We're looking at a transcription factor of the ArsR/SmtB family from Ensifer; proteins of this family typically bind DNA, and many respond to metal ions. The chain shown may be one domain of it. Everything here, structures and outcomes alike, is computed; nothing has been measured in an assay.

Target sequence: MIENEIFRALADPTRRAIFEKLADGSMNASALREGMDISQPAMSQHISVLRSAGLVKEQRQGRFVNYEVDPDGLAQVALWLAKYRAYWPARIEALKILLKDMDQ

The site is mostly helical. Along one side lie the target's Phe7, Leu10, Ala11, Phe19 and Ala23, a greasy strip edged by charge: Glu3, Arg16, Glu20 and Asp24. Next to it run Leu74, Val77, Ala78 and Leu81, and beyond them Arg85, Trp88, Ile92 and Leu95.

The binder is a 64-residue minibinder that meets this surface with two helices.

Starting design: MSEIEKLKTLIKEHEESIETIEELIKLSGKKPTERERIFVFVTKIAIRVFKRMLKKEIKELKNQ

Co-folded model of the target and the binder:
């Protein structure tokens, strides 16, 4: 469920670029727009989508608003990785066995 | 019991997950799907964030 929200939020290359910039530290919307050819309303909408997916959170510093990667969103990624790690070794072995049977 | 140990474990687990996914893609003989590419992207970002947090925790421990 939450996995699909993360994938939908990051299907857009612009949102991936924004998220990658925020991985290096918090920034306000104007700083995020530097080097990107997008309007301020478009940036606000991209940030809203990332926040709704739990990937980005808002941080107030006086009268300015900054954004940063949300550690809770990354914790959800860790839960998915733990689930998938339990399956991957068995899936690799099952595939190897299937490929051997096909060569007979 | 420390935050440092928790972060080191998270980093190791995420690095191992990338290795596992890349091995599966190699064995399948297929190009990675969009979901697999996004999964790898997010995992790499998480590693960068966790490493930055780890450096901060180590510096804070030195100041105690």

In the starting model, helix 1 covers the target's Ala78-to-Leu95 side. Helix 2 lays Ile38, Phe41, Val42 and Ile45 along the greasy strip, while its Arg35 and Arg48 pair with the target's acidic residues. This is our first parent sequence.

Trial 1 combines Leu10→Ile and Glu23→Lys on helix 1 with Ile38→Val on helix 2. The modelled interaction gets much weaker, so the parent sequence stays. Ile38 sits against the target's Phe7, Leu10 and Ala11; Val38 keeps the first two, loses Ala11 and reaches Trp80. Residue 23 loses Ile92, and residue 10 its slight touch on Ala78. Valine's smaller side chain may fill the strip less well, but the three changes aren't separated.

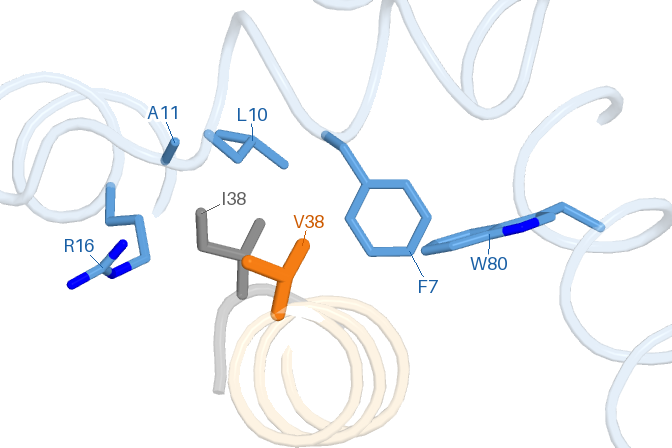
Ile38→Val near the target's Phe7, Leu10, Ala11, Arg16 and Trp80, with the old side chain gray, the new one orange and the target's residues blue. Here and below, any dashes link polar atoms that lie close in one sampled model; only those that persist from model to model count as bonds in the text.

Trial 2 brings Leu27→Phe on helix 1, plus Val42→Tyr and Arg48→Met on helix 2. This is a far poorer predicted binder, and we keep the parent sequence. There, Leu27 rests on the target's Ile92 and Leu95, Val42 on Leu10 and Val77, and Arg48 forms salt bridges with Glu20 and Asp24. The model gives no reliable placement for the variant, so we can't trace new contacts. One plausible factor is methionine's lack of charge opposite two acids.

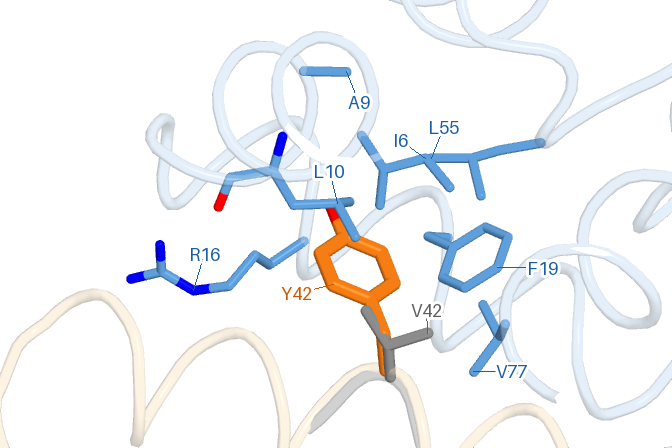
Val42→Tyr, laid onto the earlier design's pose, near the target's Leu10, Phe19 and Val77.

Trial 3 tests His14→Phe on helix 1 with Phe41→Tyr + Ala46→Met on helix 2. Again the prediction is much worse binding, and the parent sequence is unchanged. In the parent, His14 lies on the target's Ala78 and Leu81, Phe41 is surrounded by Leu10, Arg16, Phe19 and Glu20, and Ala46 touches Leu74. No dependable pose comes back, so the contacts can't tell us which mutation hurts. Tyrosine's added polar group in a largely greasy pocket is one suspect.

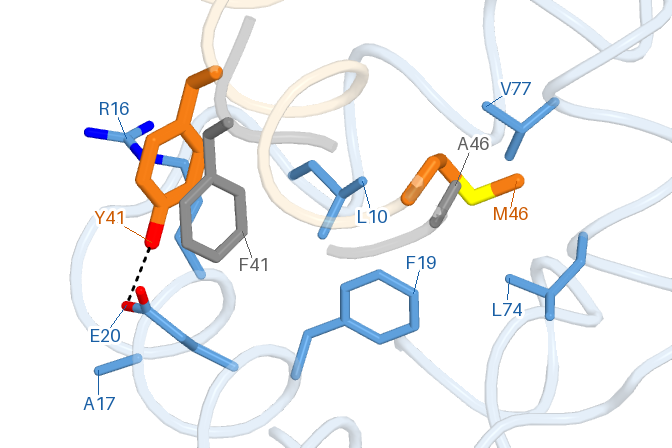
Phe41→Tyr and Ala46→Met near the target's Leu10, Phe19, Glu20 and Leu74.

Trial 4 pairs two helix 1 mutations, Leu10→Glu and Glu16→Leu, with Ala46→Val on helix 2. It is expected to be a weaker binder, and the parent sequence holds. Glu16 had a salt bridge with the target's Arg85; Leu16 has no lasting contact, presumably because it carries no charge to offer. Val46 swaps Leu74 for Leu81, and the unchanged Val42 loses Val77. The binder's Phe39 does gain Tyr84.

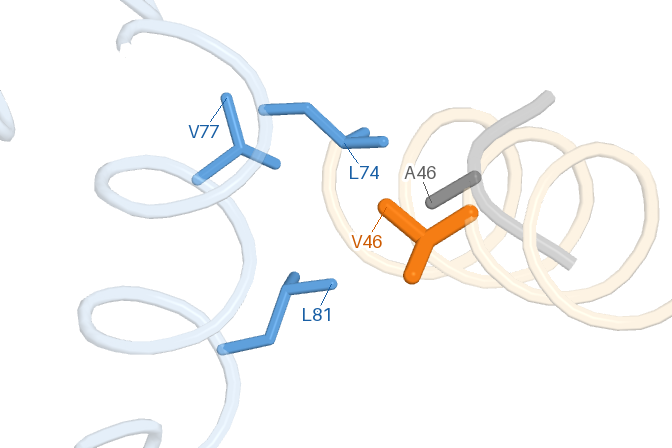
Ala46→Val near the target's Leu74, Val77 and Leu81.

Trial 5 is Glu13→Asp on helix 1 and Arg48→Tyr on helix 2. The pair is predicted to bind worse; the parent sequence remains. Residue 13 held the target's Arg85 through a backbone hydrogen bond, now reduced to a faint touch. Tyr48 rests on Ala23 and hydrogen-bonds to Asp24, but both salt bridges are gone. Losing the positive charge beside Glu20 and Asp24 probably costs something.

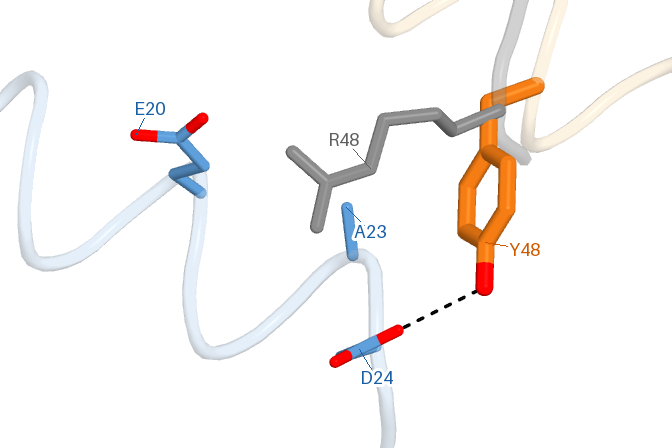
Arg48→Tyr near the target's Glu20, Ala23 and Asp24.

Trial 6 trims Leu27→Ala at the end of helix 1 and changes Phe39→Met on helix 2. The modelled interaction gets stronger, and this becomes the new parent sequence. Ala27 keeps the target's Leu95 but gives up Ile92. Phe39 met only Leu81, whereas Met39 reaches Trp80, Leu81 and Tyr84. Elsewhere, the binder's Ser17 hydrogen-bonds to Arg85, and Ile21 and Glu36 both find Tyr84. Methionine's long, slim side chain may suit this spot, though the two mutations arrive together.

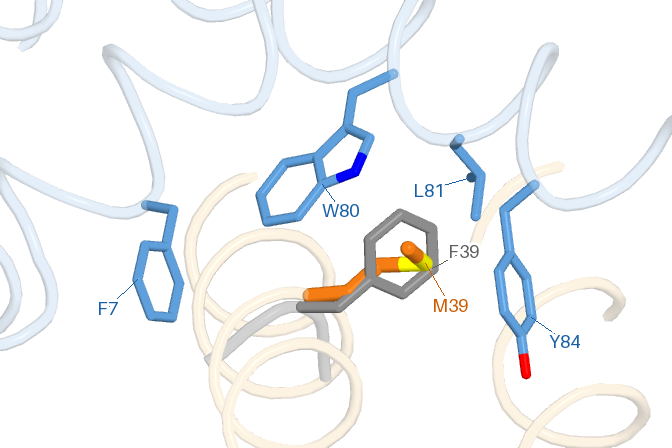
Phe39→Met near the target's Phe7, Trp80, Leu81 and Tyr84.

Trial 7 introduces Ser17→Leu on helix 1 and Phe41→Asn on helix 2. It comes out as a far poorer predicted binder, so the parent sequence stands. Asn41 hydrogen-bonds to the target's Arg16 but abandons Leu10, Phe19 and Glu20. Leu17 lies on Arg85, having lost Leu81 and Trp88. A small polar side chain is likely a poor substitute for a large aromatic one among these greasy neighbors.

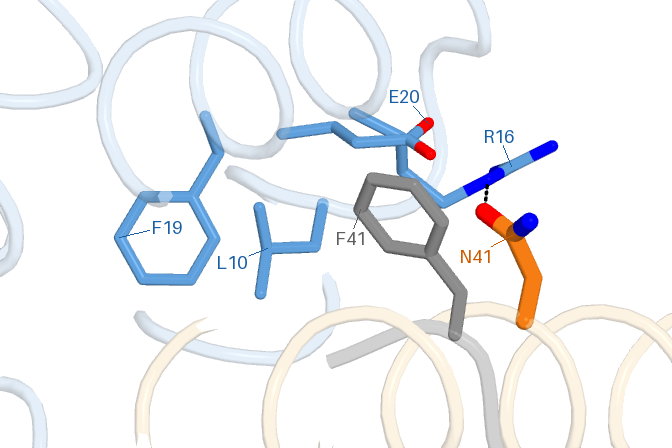
Phe41→Asn near the target's Leu10, Arg16, Phe19 and Glu20.

Trial 8 joins Thr20→Val on helix 1 to Ile38→Tyr on helix 2. Predicted binding is much worse, and nothing is carried forward. Val20 keeps the target's Trp88 and loses Ile92. Tyr38 holds Phe7 and Ala11 and adds Arg16, but drops Leu10. Tyrosine may be too large and too polar for the place isoleucine fills, though Thr20→Val could share the blame.

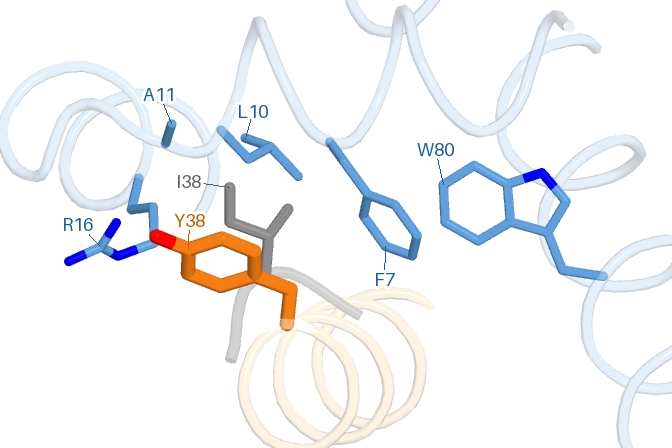
Ile38→Tyr near the target's Phe7, Leu10, Ala11 and Arg16.

Trial 9 makes three helix 1 mutations: Thr9→Leu, His14→Phe and Leu24→Glu. This set is predicted to bind better and becomes the parent sequence. Thr9 had no lasting contact; Leu9 meets the target's Leu98. Phe14 spreads over Val77, Ala78 and Leu81, where His14 had only Leu81. Glu24 gives up Trp88 and Ile92 for a faint touch on Tyr84. The pose moves too, and the binder's Glu13 now pairs with Arg91. More greasy surface at 9 and 14 may help, but the set isn't split.

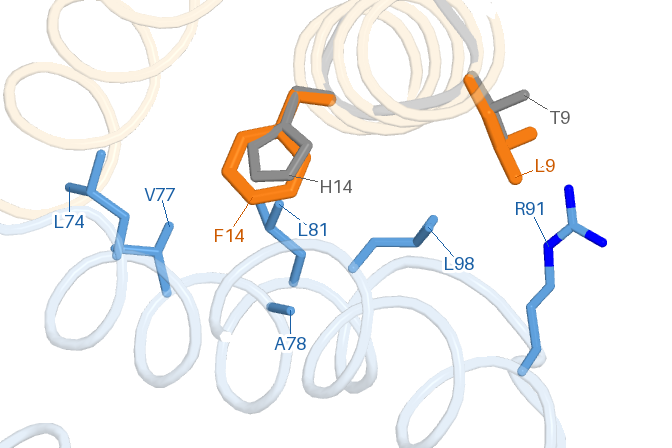
Thr9→Leu and His14→Phe, with the old binder laid onto the new pose, near the target's Val77, Ala78, Leu81 and Leu98.

Trial 10 changes Lys6→Arg and Glu13→Ile on helix 1, and Val42→Ile on helix 2. The prediction is essentially level, and the parent sequence is kept. Arg6 stays on the target's Leu98 but loses the salt bridge with Asp101, which charge alone doesn't explain, since both residues are positive. Ile13 gives up salt bridges with Arg85 and Arg91 and keeps Leu95. Ile42 holds Leu10 and Val77 and adds Leu74, perhaps thanks to its extra carbon.

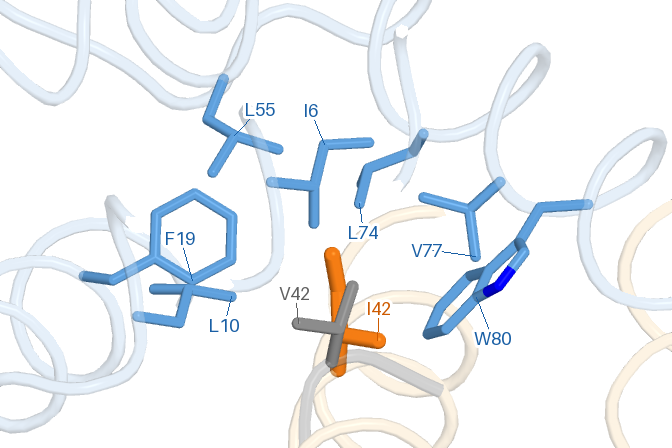
Val42→Ile near the target's Leu10, Leu74 and Val77.

Trial 11 places Val40→Pro and Ile45→Val on helix 2. The result is a weaker predicted binder, and the parent sequence stays. Val40 only grazed the target's Trp80, and Pro40 has no lasting contact. Ile45 touched Phe19, Glu20 and Ala23; the smaller Val45 retains just Phe19, which its size may explain. Proline also tends to disturb helices, so either mutation could be responsible.

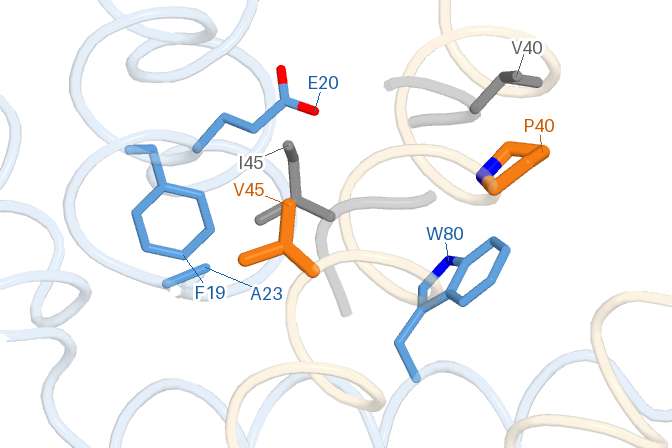
Val40→Pro and Ile45→Val near the target's Phe19, Glu20, Ala23 and Trp80.

Trial 12 takes Leu7→Met and Ser17→Asp on helix 1, with Met53→Lys on helix 2. It is predicted to bind worse, leaving the parent sequence in place. Asp17 gains a salt bridge with the target's Arg85, as opposite charges would suggest, but loses Leu81. Residues 7 and 53 both let go of Met102. The pose shifts as well, and the binder's Leu9, Leu10 and Glu13 each lose a greasy contact, so the new salt bridge doesn't make up the difference.

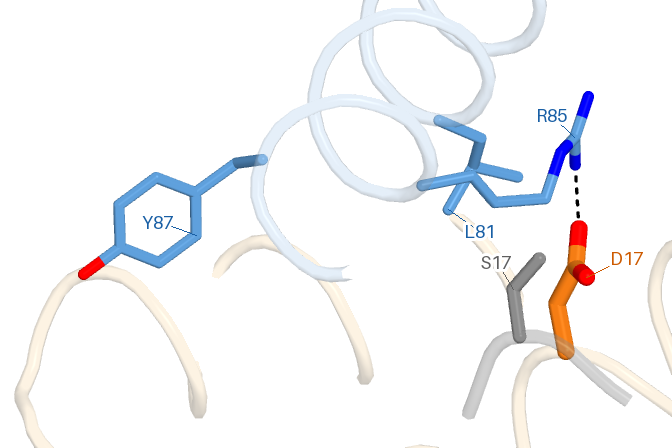
Ser17→Asp near the target's Leu81, Arg85 and Tyr87.

Trial 13 consists of Ile21→Thr on helix 1 and Glu34→Leu + Arg35→Glu at the start of helix 2. The modelled interaction weakens, and the parent sequence survives. Arg35 had a salt bridge with the target's Glu3, a hydrogen bond to Asn4 and contact with Phe7; Glu35 keeps only Phe7. Putting negative beside negative is a likely cost. Thr21 also loses Trp80, while Leu34 stays on Phe7 as Glu34 did.

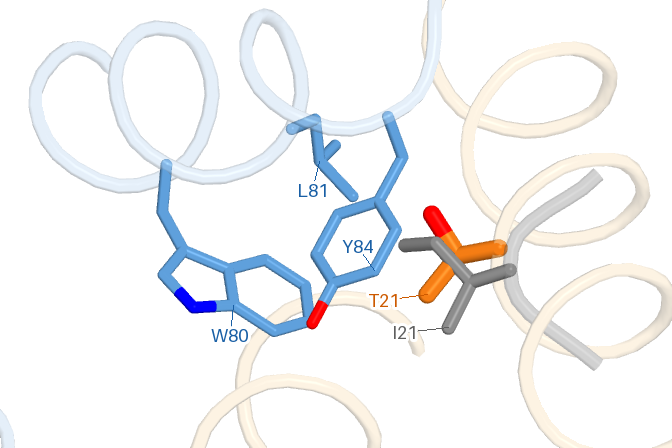
Ile21→Thr near the target's Trp80, Leu81 and Tyr84.

Trial 14 has Lys12→Ser and Glu13→Ile on helix 1, with Thr43→Ser on helix 2. This one is a better predicted binder and the new parent sequence. Ile13 trades its salt bridges for contact with the target's Ala78, Trp88, Arg91 and Leu95, a mostly greasy setting that plausibly suits it. Yet the same mutation in trial 10, in other company, brought no gain. Ser12 and Ser43 hardly touch the target. Elsewhere, the binder's Met39 regains Leu81 and Phe50 reaches Pro71.

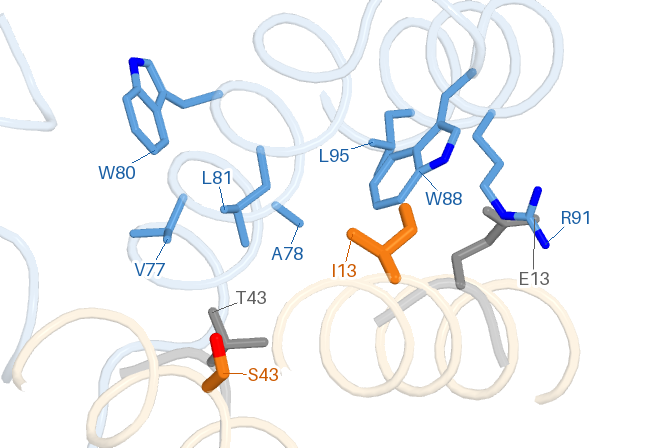
Glu13→Ile and Thr43→Ser near the target's Ala78, Leu81, Trp88, Arg91 and Leu95.

Trial 15 tries Leu7→Ile on helix 1 and Val42→Ile on helix 2. Predicted binding is practically unchanged, so the parent sequence stays. Residue 7 has no lasting contact before or after. Ile42 sits more firmly on the target's Leu10 and Leu74 than Val42 did, but loses its faint touches on Ile6 and Val77. The two side chains are similar in size and greasiness, which fits the flat result.

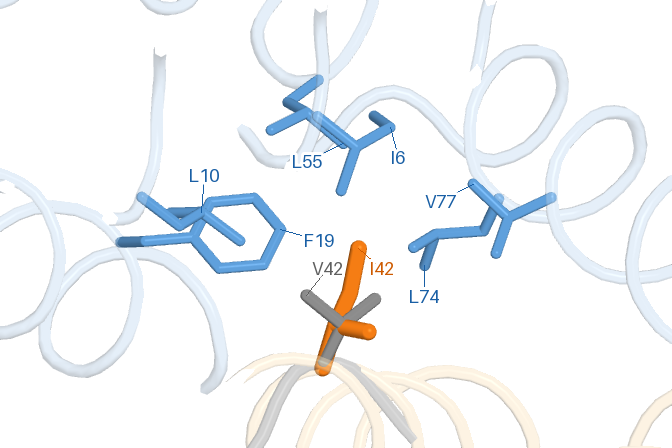
Val42→Ile near the target's Ile6, Leu10, Leu74 and Val77.

Trial 16 sets Leu9→Gln and Phe14→Ala on helix 1 alongside Arg35→Trp on helix 2. The outcome is a poorer predicted binder, and the parent sequence remains. Gln9 loses the target's Arg91, Ala94 and Leu95; Ala14 loses Leu74, Val77, Ala78 and Leu81, probably being too small to reach them. Trp35 gains Trp80, Leu81 and Tyr84 but gives up Glu3 and Asn4. The pose shifts, so the losses can't be ranked.

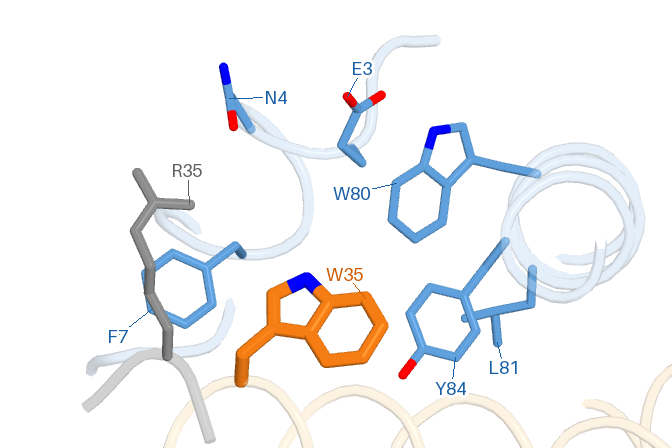
Arg35→Trp near the target's Glu3, Asn4, Phe7, Trp80 and Leu81.

The overall best is therefore the design from trial 14, predicted to bind far better than the starting one.

Final design: MSEIEKLKLLISIFEESIETIEEEIKASGKKPTERERIMVFVSKIAIRVFKRMLKKEIKELKNQ

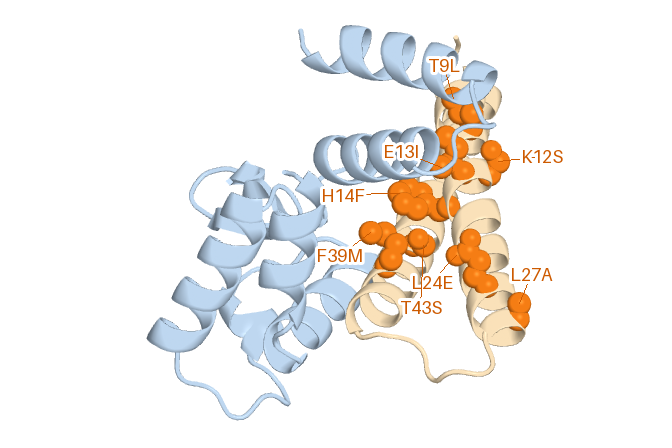
The whole final complex, with the target pale blue, the binder pale orange, and the side chains that differ from the start as orange spheres.

So what does this target want? On helix 2, the predictions favor a greasy core facing the target's Phe7-to-Ala23 strip: isoleucine at 38 and 45, phenylalanine at 41, and valine or isoleucine at 42. Every replacement tried at 38, 41 and 45 sits in a losing set, though always with companions. Around that core they favor positive charge: Arg35 facing Glu3, and Arg48 facing Glu20 and Asp24. Alanine at 46 also looks best left small.

On helix 1, the predictions favor leucine at 9 and phenylalanine at 14, against the target's Leu74-to-Leu95 surface. Phe14 also appears in one failed set, so it depends on its partners. Isoleucine at 13 ranges from neutral to helpful, and Glu16 is worth keeping for its salt bridge with an arginine. Met39 on helix 2 arrives with a gain, shared with Ala27.

What to avoid, as far as these predictions go, is polar groups in the greasy core, loss or reversal of charge at 35 and 48, and proline within helix 2. And a new contact, even a salt bridge, is no guarantee of a better predicted binder if the greasy contacts around it slip away.